# Editing a minibinder against the thioesterase YigI

The target is YigI, a bacterial medium/long-chain acyl-CoA thioesterase: MDALMEMGQQVLAKQPFSTLLGTKLTRFERGEAELQLPLRVELHQQHGFAHGGVLSYLADNALTFAGGSAMQVPVVTSEFKINYLRPALGTRLIARARALHAGRRQAVCHCDIVALTEQGETLVAVAQGTIAAMSNRESE

The starting design is a 64-residue minibinder: MEIKVLKSNGKYVAWILIDPDEVDGEAELYYYGQPALFVFAEADTAEEAARAVLEKYERWRRRQ

Co-folded model of the target and the binder:
């Protein structure tokens, strides 16, 4: 068992919302993370695609795992932007995040989200965000 | 608090999962979205990795 993967799986297991959604950590390395979740009808918006909120949740979490593994200290998402590119149809969503830059106080990360179909992967969203080290606001 | 250690690819990785109750400043948890509550460190021996992660953890705690 890879150590970072085991640690990340333990962290993910403590997230109630991720447990509700069925999110799985499928890759976890320094500055890189891959999360997947199965699409089911409860996660659809009214037109039958994955709800944008589910895509946003997955990006948020993947960016945070990538940033945290780059910085190696407790972190939280400070902000991110997501662009919805195509309808998210298929059997599961896959989010792949990587740190573009990591400093002492923050990391900037990028995330691609694809929807998996029988024909392969379709890019459905992209995101970029700032992941901040958790510290007392006044300690700086 | 529990230090976990595992050998991976010829190195030792030690980590501590941070309990949400250890995080002072409620605004940071609510204000900043999704947290990832862990510290980790890597070293050539298990003792070194454990010492390194404990030092990171103690430094983080002093900033609360």

The binder lays its three-stranded sheet against target helices bearing Ala3, Met7, Gln10 and Ser69. A binder loop runs along the target strand from Val75 to Thr77, and the binder's second helix lies near target Pro74.

All structures and outcomes here are computed, with each verdict resting on a predicted interface score and none on an assay. Each round edits the reference, the best design so far.

## The loop and its neighbors

Round 1 changes leucine 29 to histidine, glutamine 34 to glutamate, glutamate 42 to lysine and tryptophan 60 to tyrosine. The variant is inferior by the score and is dropped. It has no reliable placement, so its contacts are unknown. Lys42 might repel target Arg30, the salt-bridge partner of Glu42, but no edit can be singled out.

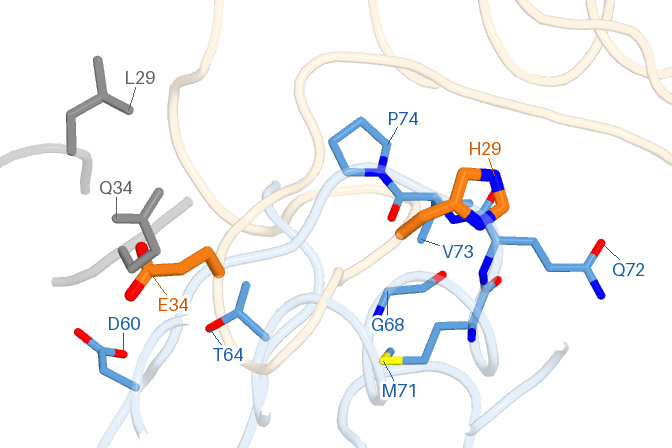
Glutamine 34 to glutamate and leucine 29 to histidine are overlaid on the earlier pose near target Thr64 and Pro74, with old side chains gray, new ones orange and target residues blue. Here and below, any dashes link polar atoms that lie close in one sampled model; some don't hold up in repeat predictions, and the text doesn't count them.

Round 2 changes phenylalanine 40 to tyrosine, on the third strand. It is predicted to strengthen binding and is kept. The ring still rests against target Leu4, Met7, Ser69 and Gln72. A new hydrogen bond to the Ser69 backbone, made possible by the hydroxyl, probably supplies the gain.

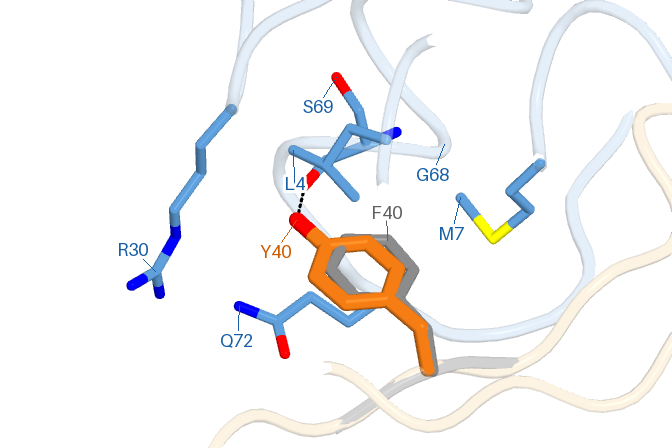
Phenylalanine 40 to tyrosine, beside target Leu4, Met7, Ser69 and Gln72.

Round 3 changes arginine 59 to glutamate, in the second helix. The score is about level, so the reference stands. A like-charge approach to target Arg104 disappears, but Glu59 finds no steady partner, and binder Tyr31 loses its packing.

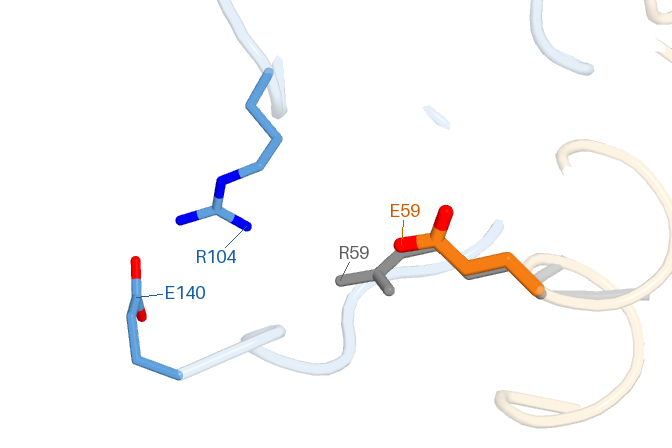
Arginine 59 to glutamate, with target Arg104 and Glu140.

Round 4 changes leucine 17 to valine, alanine 27 to asparagine, glutamine 34 to glutamate and alanine 36 to proline. The result is predicted to bind better, and all four edits carry forward. The loop gives up backbone hydrogen bonds to target Val75 and Thr77. Instead, Glu34 hydrogen-bonds to target Ser18 and the backbones of Phe17 and Ser18, while Pro36 meets target Thr64 and Phe65. Exposed backbone amides at the start of a helix suit a carboxylate, which may explain the benefit, though no edit is isolated. Val17 trades target Gln10 for Val11, and Asn27 makes no lasting contact.

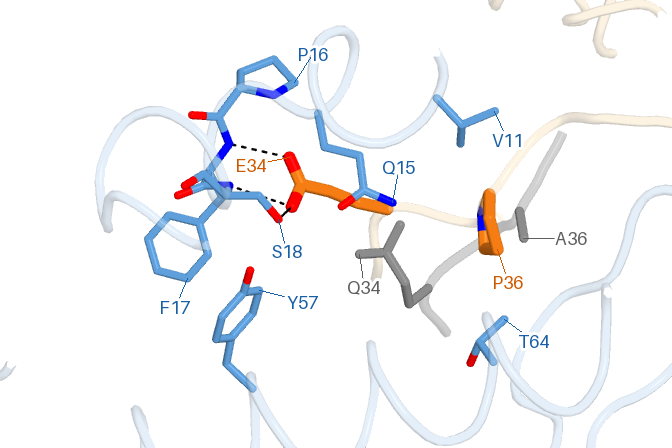
Glutamine 34 to glutamate and alanine 36 to proline, near target Gln15, Phe17, Ser18 and Thr64.

## The second helix and the sheet

Round 5 changes tryptophan 60 to phenylalanine. This design is superior by the score and becomes the reference. Trp60 touches target Pro74, whereas Phe60 also reaches Val73, Met134 and Asn136. The smaller ring seems to fit this largely nonpolar patch more easily.

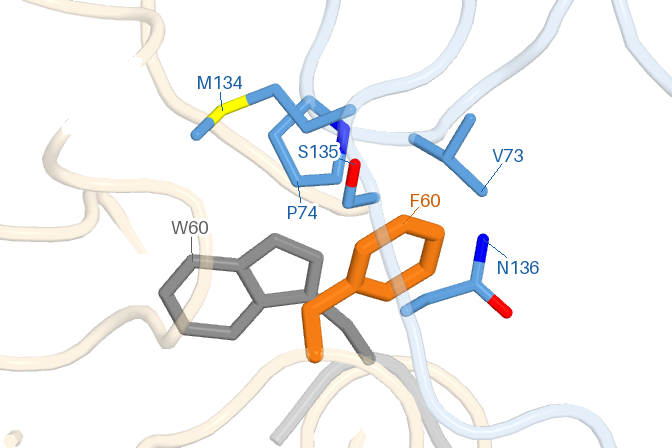
Tryptophan 60 to phenylalanine, against target Val73, Pro74 and Met134.

Round 6 changes leucine 37 to alanine, at the loop's end. The edit is predicted to weaken binding greatly and is discarded. Leucine rests on target Met134, which alanine only grazes. Binder Ile18, Glu28 and Arg59 also lose contacts, so leucine may help support the binder's shape.

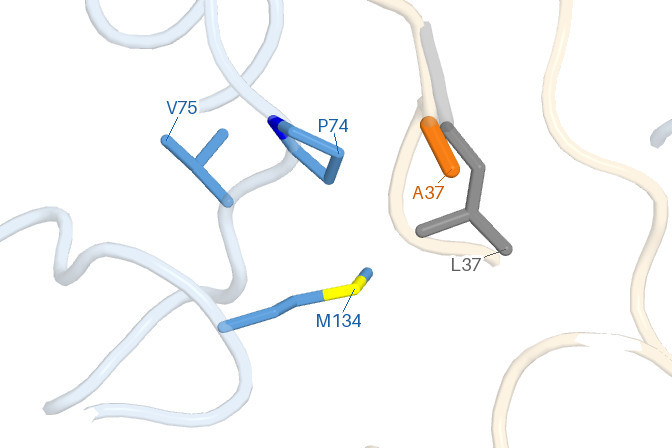
Leucine 37 to alanine, near target Pro74, Val75 and Met134.

Round 7 changes phenylalanine 38 to threonine, on the third strand. The variant is far inferior by the score, so Phe38 stays. Its ring occupies a pocket formed by target Met7, Val11, Phe28, Gly68 and Ser69. Threonine reaches only Met7 and Val11, probably leaving a cavity.

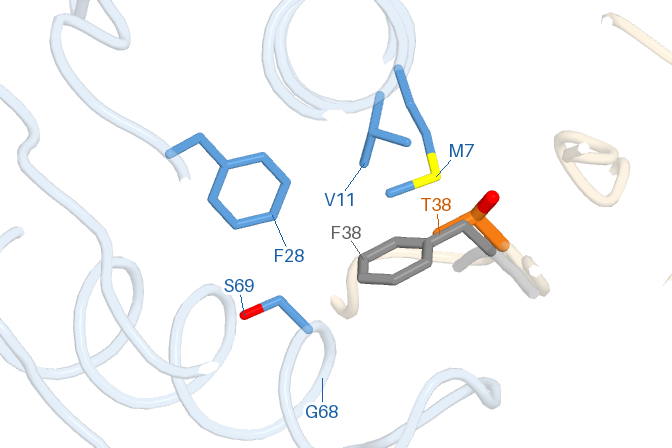
Phenylalanine 38 to threonine, among target Met7, Val11, Phe28, Gly68 and Ser69.

Round 8 changes phenylalanine 38 to serine and phenylalanine 60 to isoleucine. The pair is predicted to bind much worse and is set aside. The pose is too uncertain to read, but removing rings from both the pocket and the target's Pro74 patch plausibly costs much hydrophobic packing.

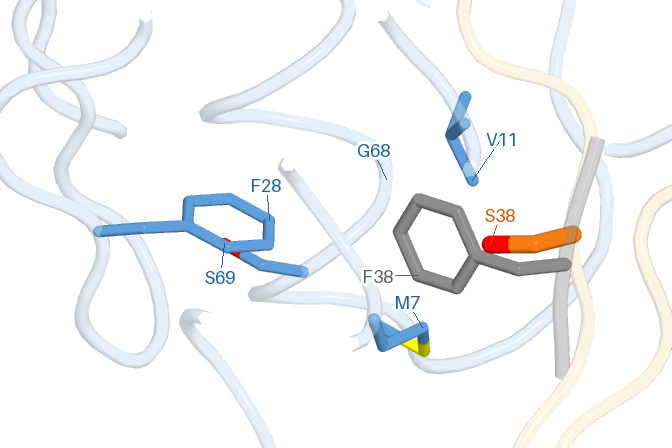
Phenylalanine 38 to serine, with target Met7, Val11 and Phe28.

Round 9 changes valine 17 to leucine, on the second strand, and arginine 63 to serine, on the second helix. Together they are predicted to strengthen binding, and both are kept. Leu17 again lies against target Gln10 and Lys14. Ser63 hydrogen-bonds to target Ser135, whereas Arg63 sits close to the like-charged target Arg137. Either edit could help, as could new packing by binder Leu29 and Tyr30.

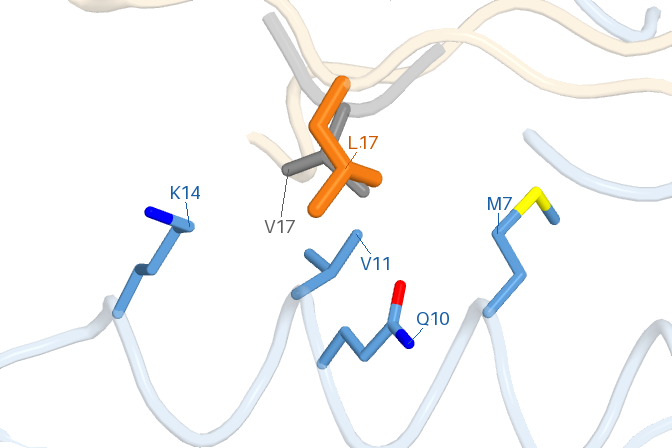
Valine 17 to leucine, beside target Gln10, Val11 and Lys14.

## The first helix, the loop and the rim

Round 10 changes leucine 29 to alanine, tyrosine 30 to arginine, glutamate 34 to aspartate and proline 35 to alanine. Predicted binding is worse, and the reference holds. The alanines lose packing on target Val76, Arg30 leaves target Met134, and Asp34 loses the hydrogen bonds to target Phe17 and Ser18. Any of these losses may contribute.

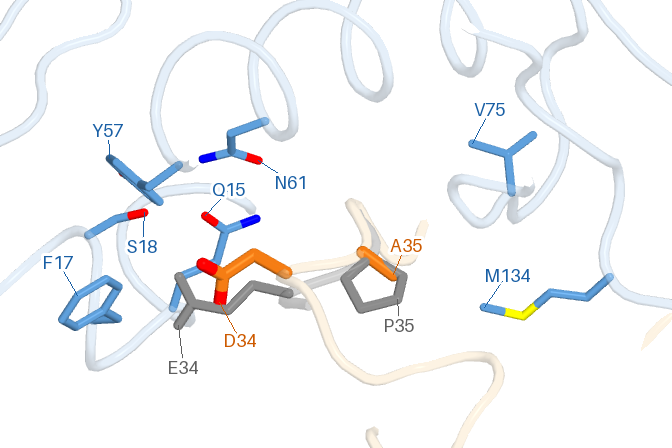
Glutamate 34 to aspartate and proline 35 to alanine, near target Gln15, Phe17, Ser18 and Val75.

Round 11 changes serine 8 to aspartate, on the first strand, and leucine 37 to histidine. By the score this is far inferior, and neither edit survives. Asp8 keeps the contacts with target Ala3 but brings negative charge beside target Asp2. His37 touches target Met134, yet puts a polar ring in a hydrophobic residue's place. The two possible costs cannot be separated.

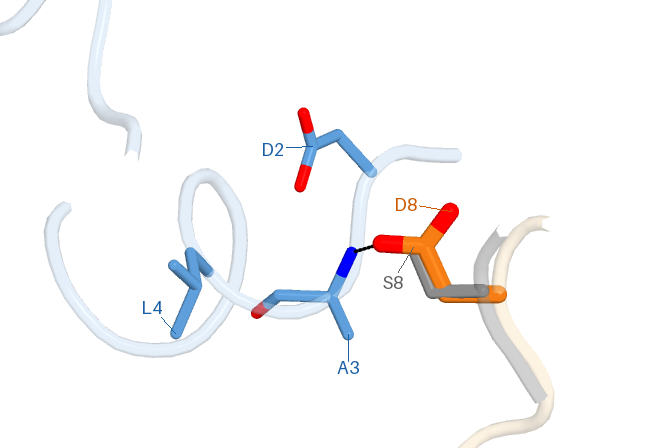
Serine 8 to aspartate, beside target Asp2, Ala3 and Leu4.

Round 12 changes tyrosine 30 to arginine, glutamate 34 to glutamine, proline 36 to alanine and phenylalanine 60 to tryptophan. The set is predicted to weaken binding sharply and is rejected. The loop regains its backbone bonds to target Val75 and Thr77 but releases Phe17 and Ser18, while binder positions 30 and 60 both lose target Met134. The restored bonds apparently cannot compensate.

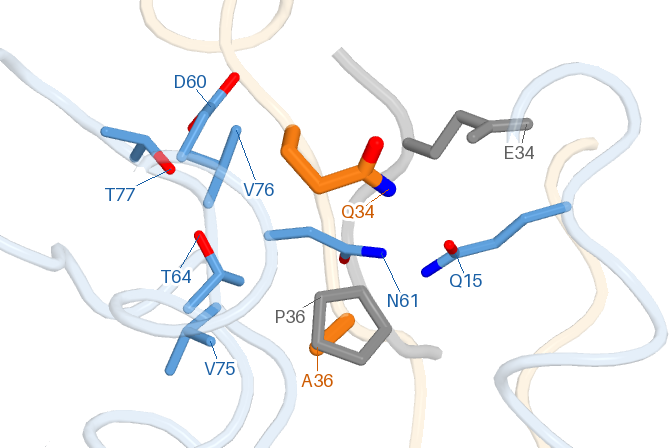
Glutamate 34 to glutamine and proline 36 to alanine, with target Asn61, Thr64, Val75 and Thr77.

Round 13 changes only glutamate 34 to aspartate. It is inferior by the score, so glutamate remains. Asp34 still contacts target Gln15 but makes no hydrogen bonds to Phe17 or Ser18. Since the charge is the same, glutamate's extra methylene probably provides the necessary reach.

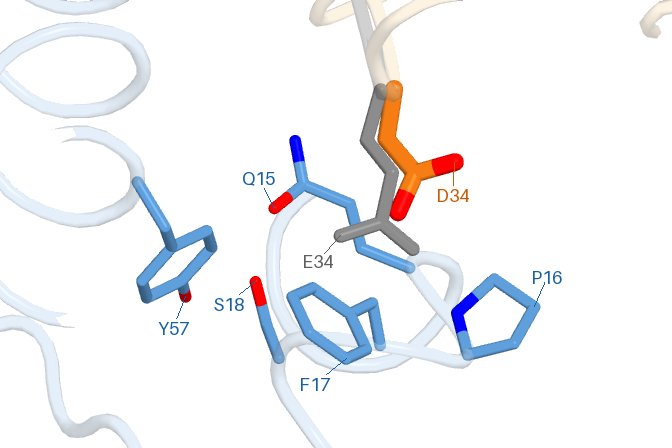
Glutamate 34 to aspartate, facing target Gln15, Phe17 and Ser18.

Round 14 changes lysine 4 to arginine, leucine 29 to glutamate, glutamate 34 to phenylalanine and phenylalanine 38 to tyrosine. This variant is predicted to bind far worse and is dropped. Arg4 gains a salt bridge to target Glu6, but Glu29 leaves target Val76 and Ser78, and Phe34 exchanges hydrogen bonds for packing. Tyr38 bonds to the backbones of target Gly68 and Ser69 while losing Phe28. The pocket may accommodate a hydroxyl poorly, although the other edits cloud that inference.

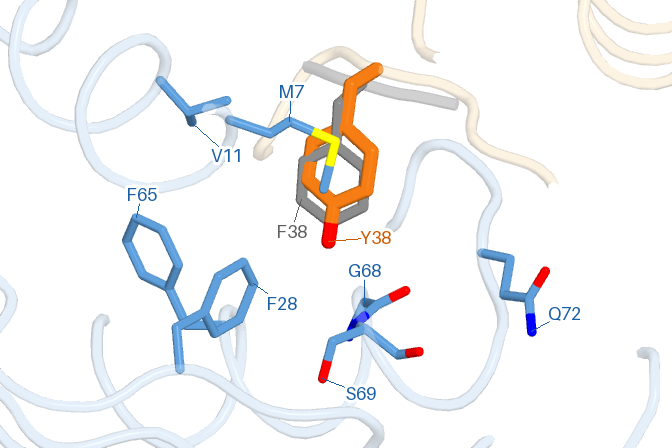
Phenylalanine 38 to tyrosine, among target Met7, Phe28, Gly68 and Ser69.

Round 15 changes arginine 59 to histidine and glutamine 64 to alanine, near the binder's C-terminus. These edits are predicted to weaken binding and are not kept. Neither position holds the target firmly before or after, so the contacts offer no clear explanation.

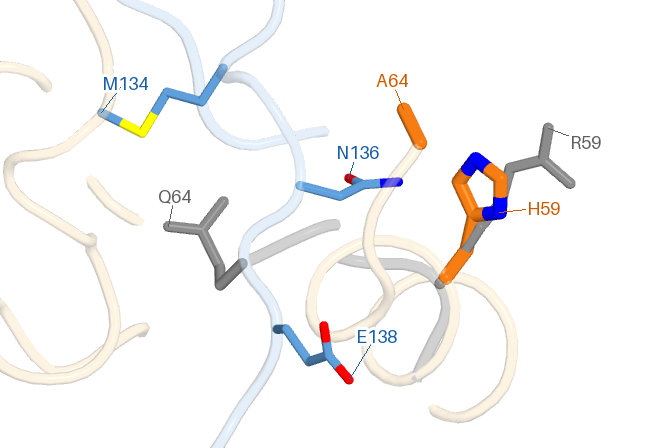
Arginine 59 to histidine and glutamine 64 to alanine, near target Met134, Asn136 and Glu138.

Round 16 changes leucine 17 to asparagine, valine 23 to leucine, proline 36 to tyrosine and arginine 59 to histidine. The design is far inferior by the score, leaving the reference unchanged. No trustworthy pose emerges. Tyrosine may be too bulky for proline's place against target Thr64, and asparagine may lose leucine's packing, but both ideas are conjecture.

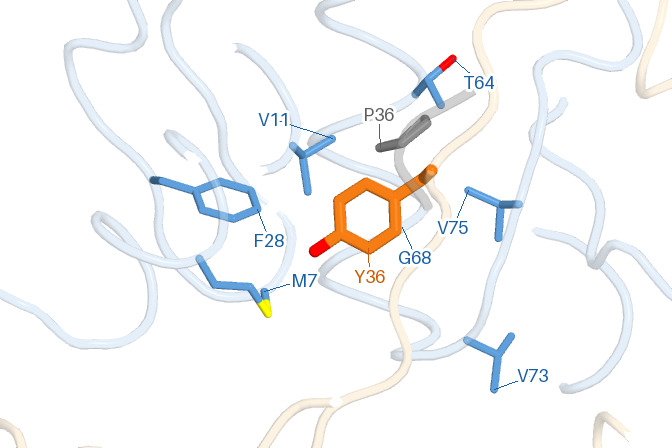
Proline 36 to tyrosine, with target Val11, Thr64, Gly68 and Val75.

## The whole interface

The best design is the one from round 9, far superior to the start by the score and with a confidently predicted interface: MEIKVLKSNGKYVAWILIDPDEVDGENELYYYGEPPLFVYAEADTAEEAARAVLEKYERFRRSQ

It differs from the start by Asn27, Glu34, Pro36, Tyr40, Phe60 and Ser63.

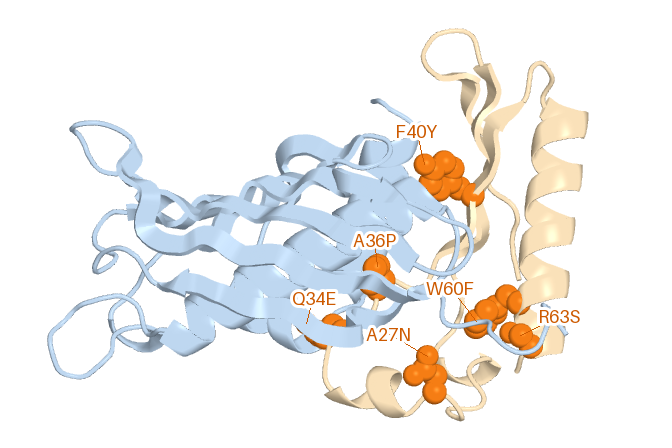
The final complex, with the target pale blue, the binder pale orange and side chains that differ from the start as orange spheres.

The predictions favor a binder with well-fitted aromatic rings: Phe38 in the pocket by target Phe28, Tyr40 bonding to the backbone of target Ser69, and Phe60 on target Pro74 and Met134. In the loop, they favor glutamate at 34, long enough to reach target Phe17 and Ser18, and leucine at 37, despite its light contact in the final model. Binder Leu17, Leu29, Tyr30, Pro36 and Ser63 have support only from combined edits, and Trp15 covers the target's first helix but is never varied.

The same predictions argue against small side chains at binder positions 37 and 38 and a shorter acid at 34. More tentatively, they disfavor placing like charges beside target Asp2, Arg30 or Arg137.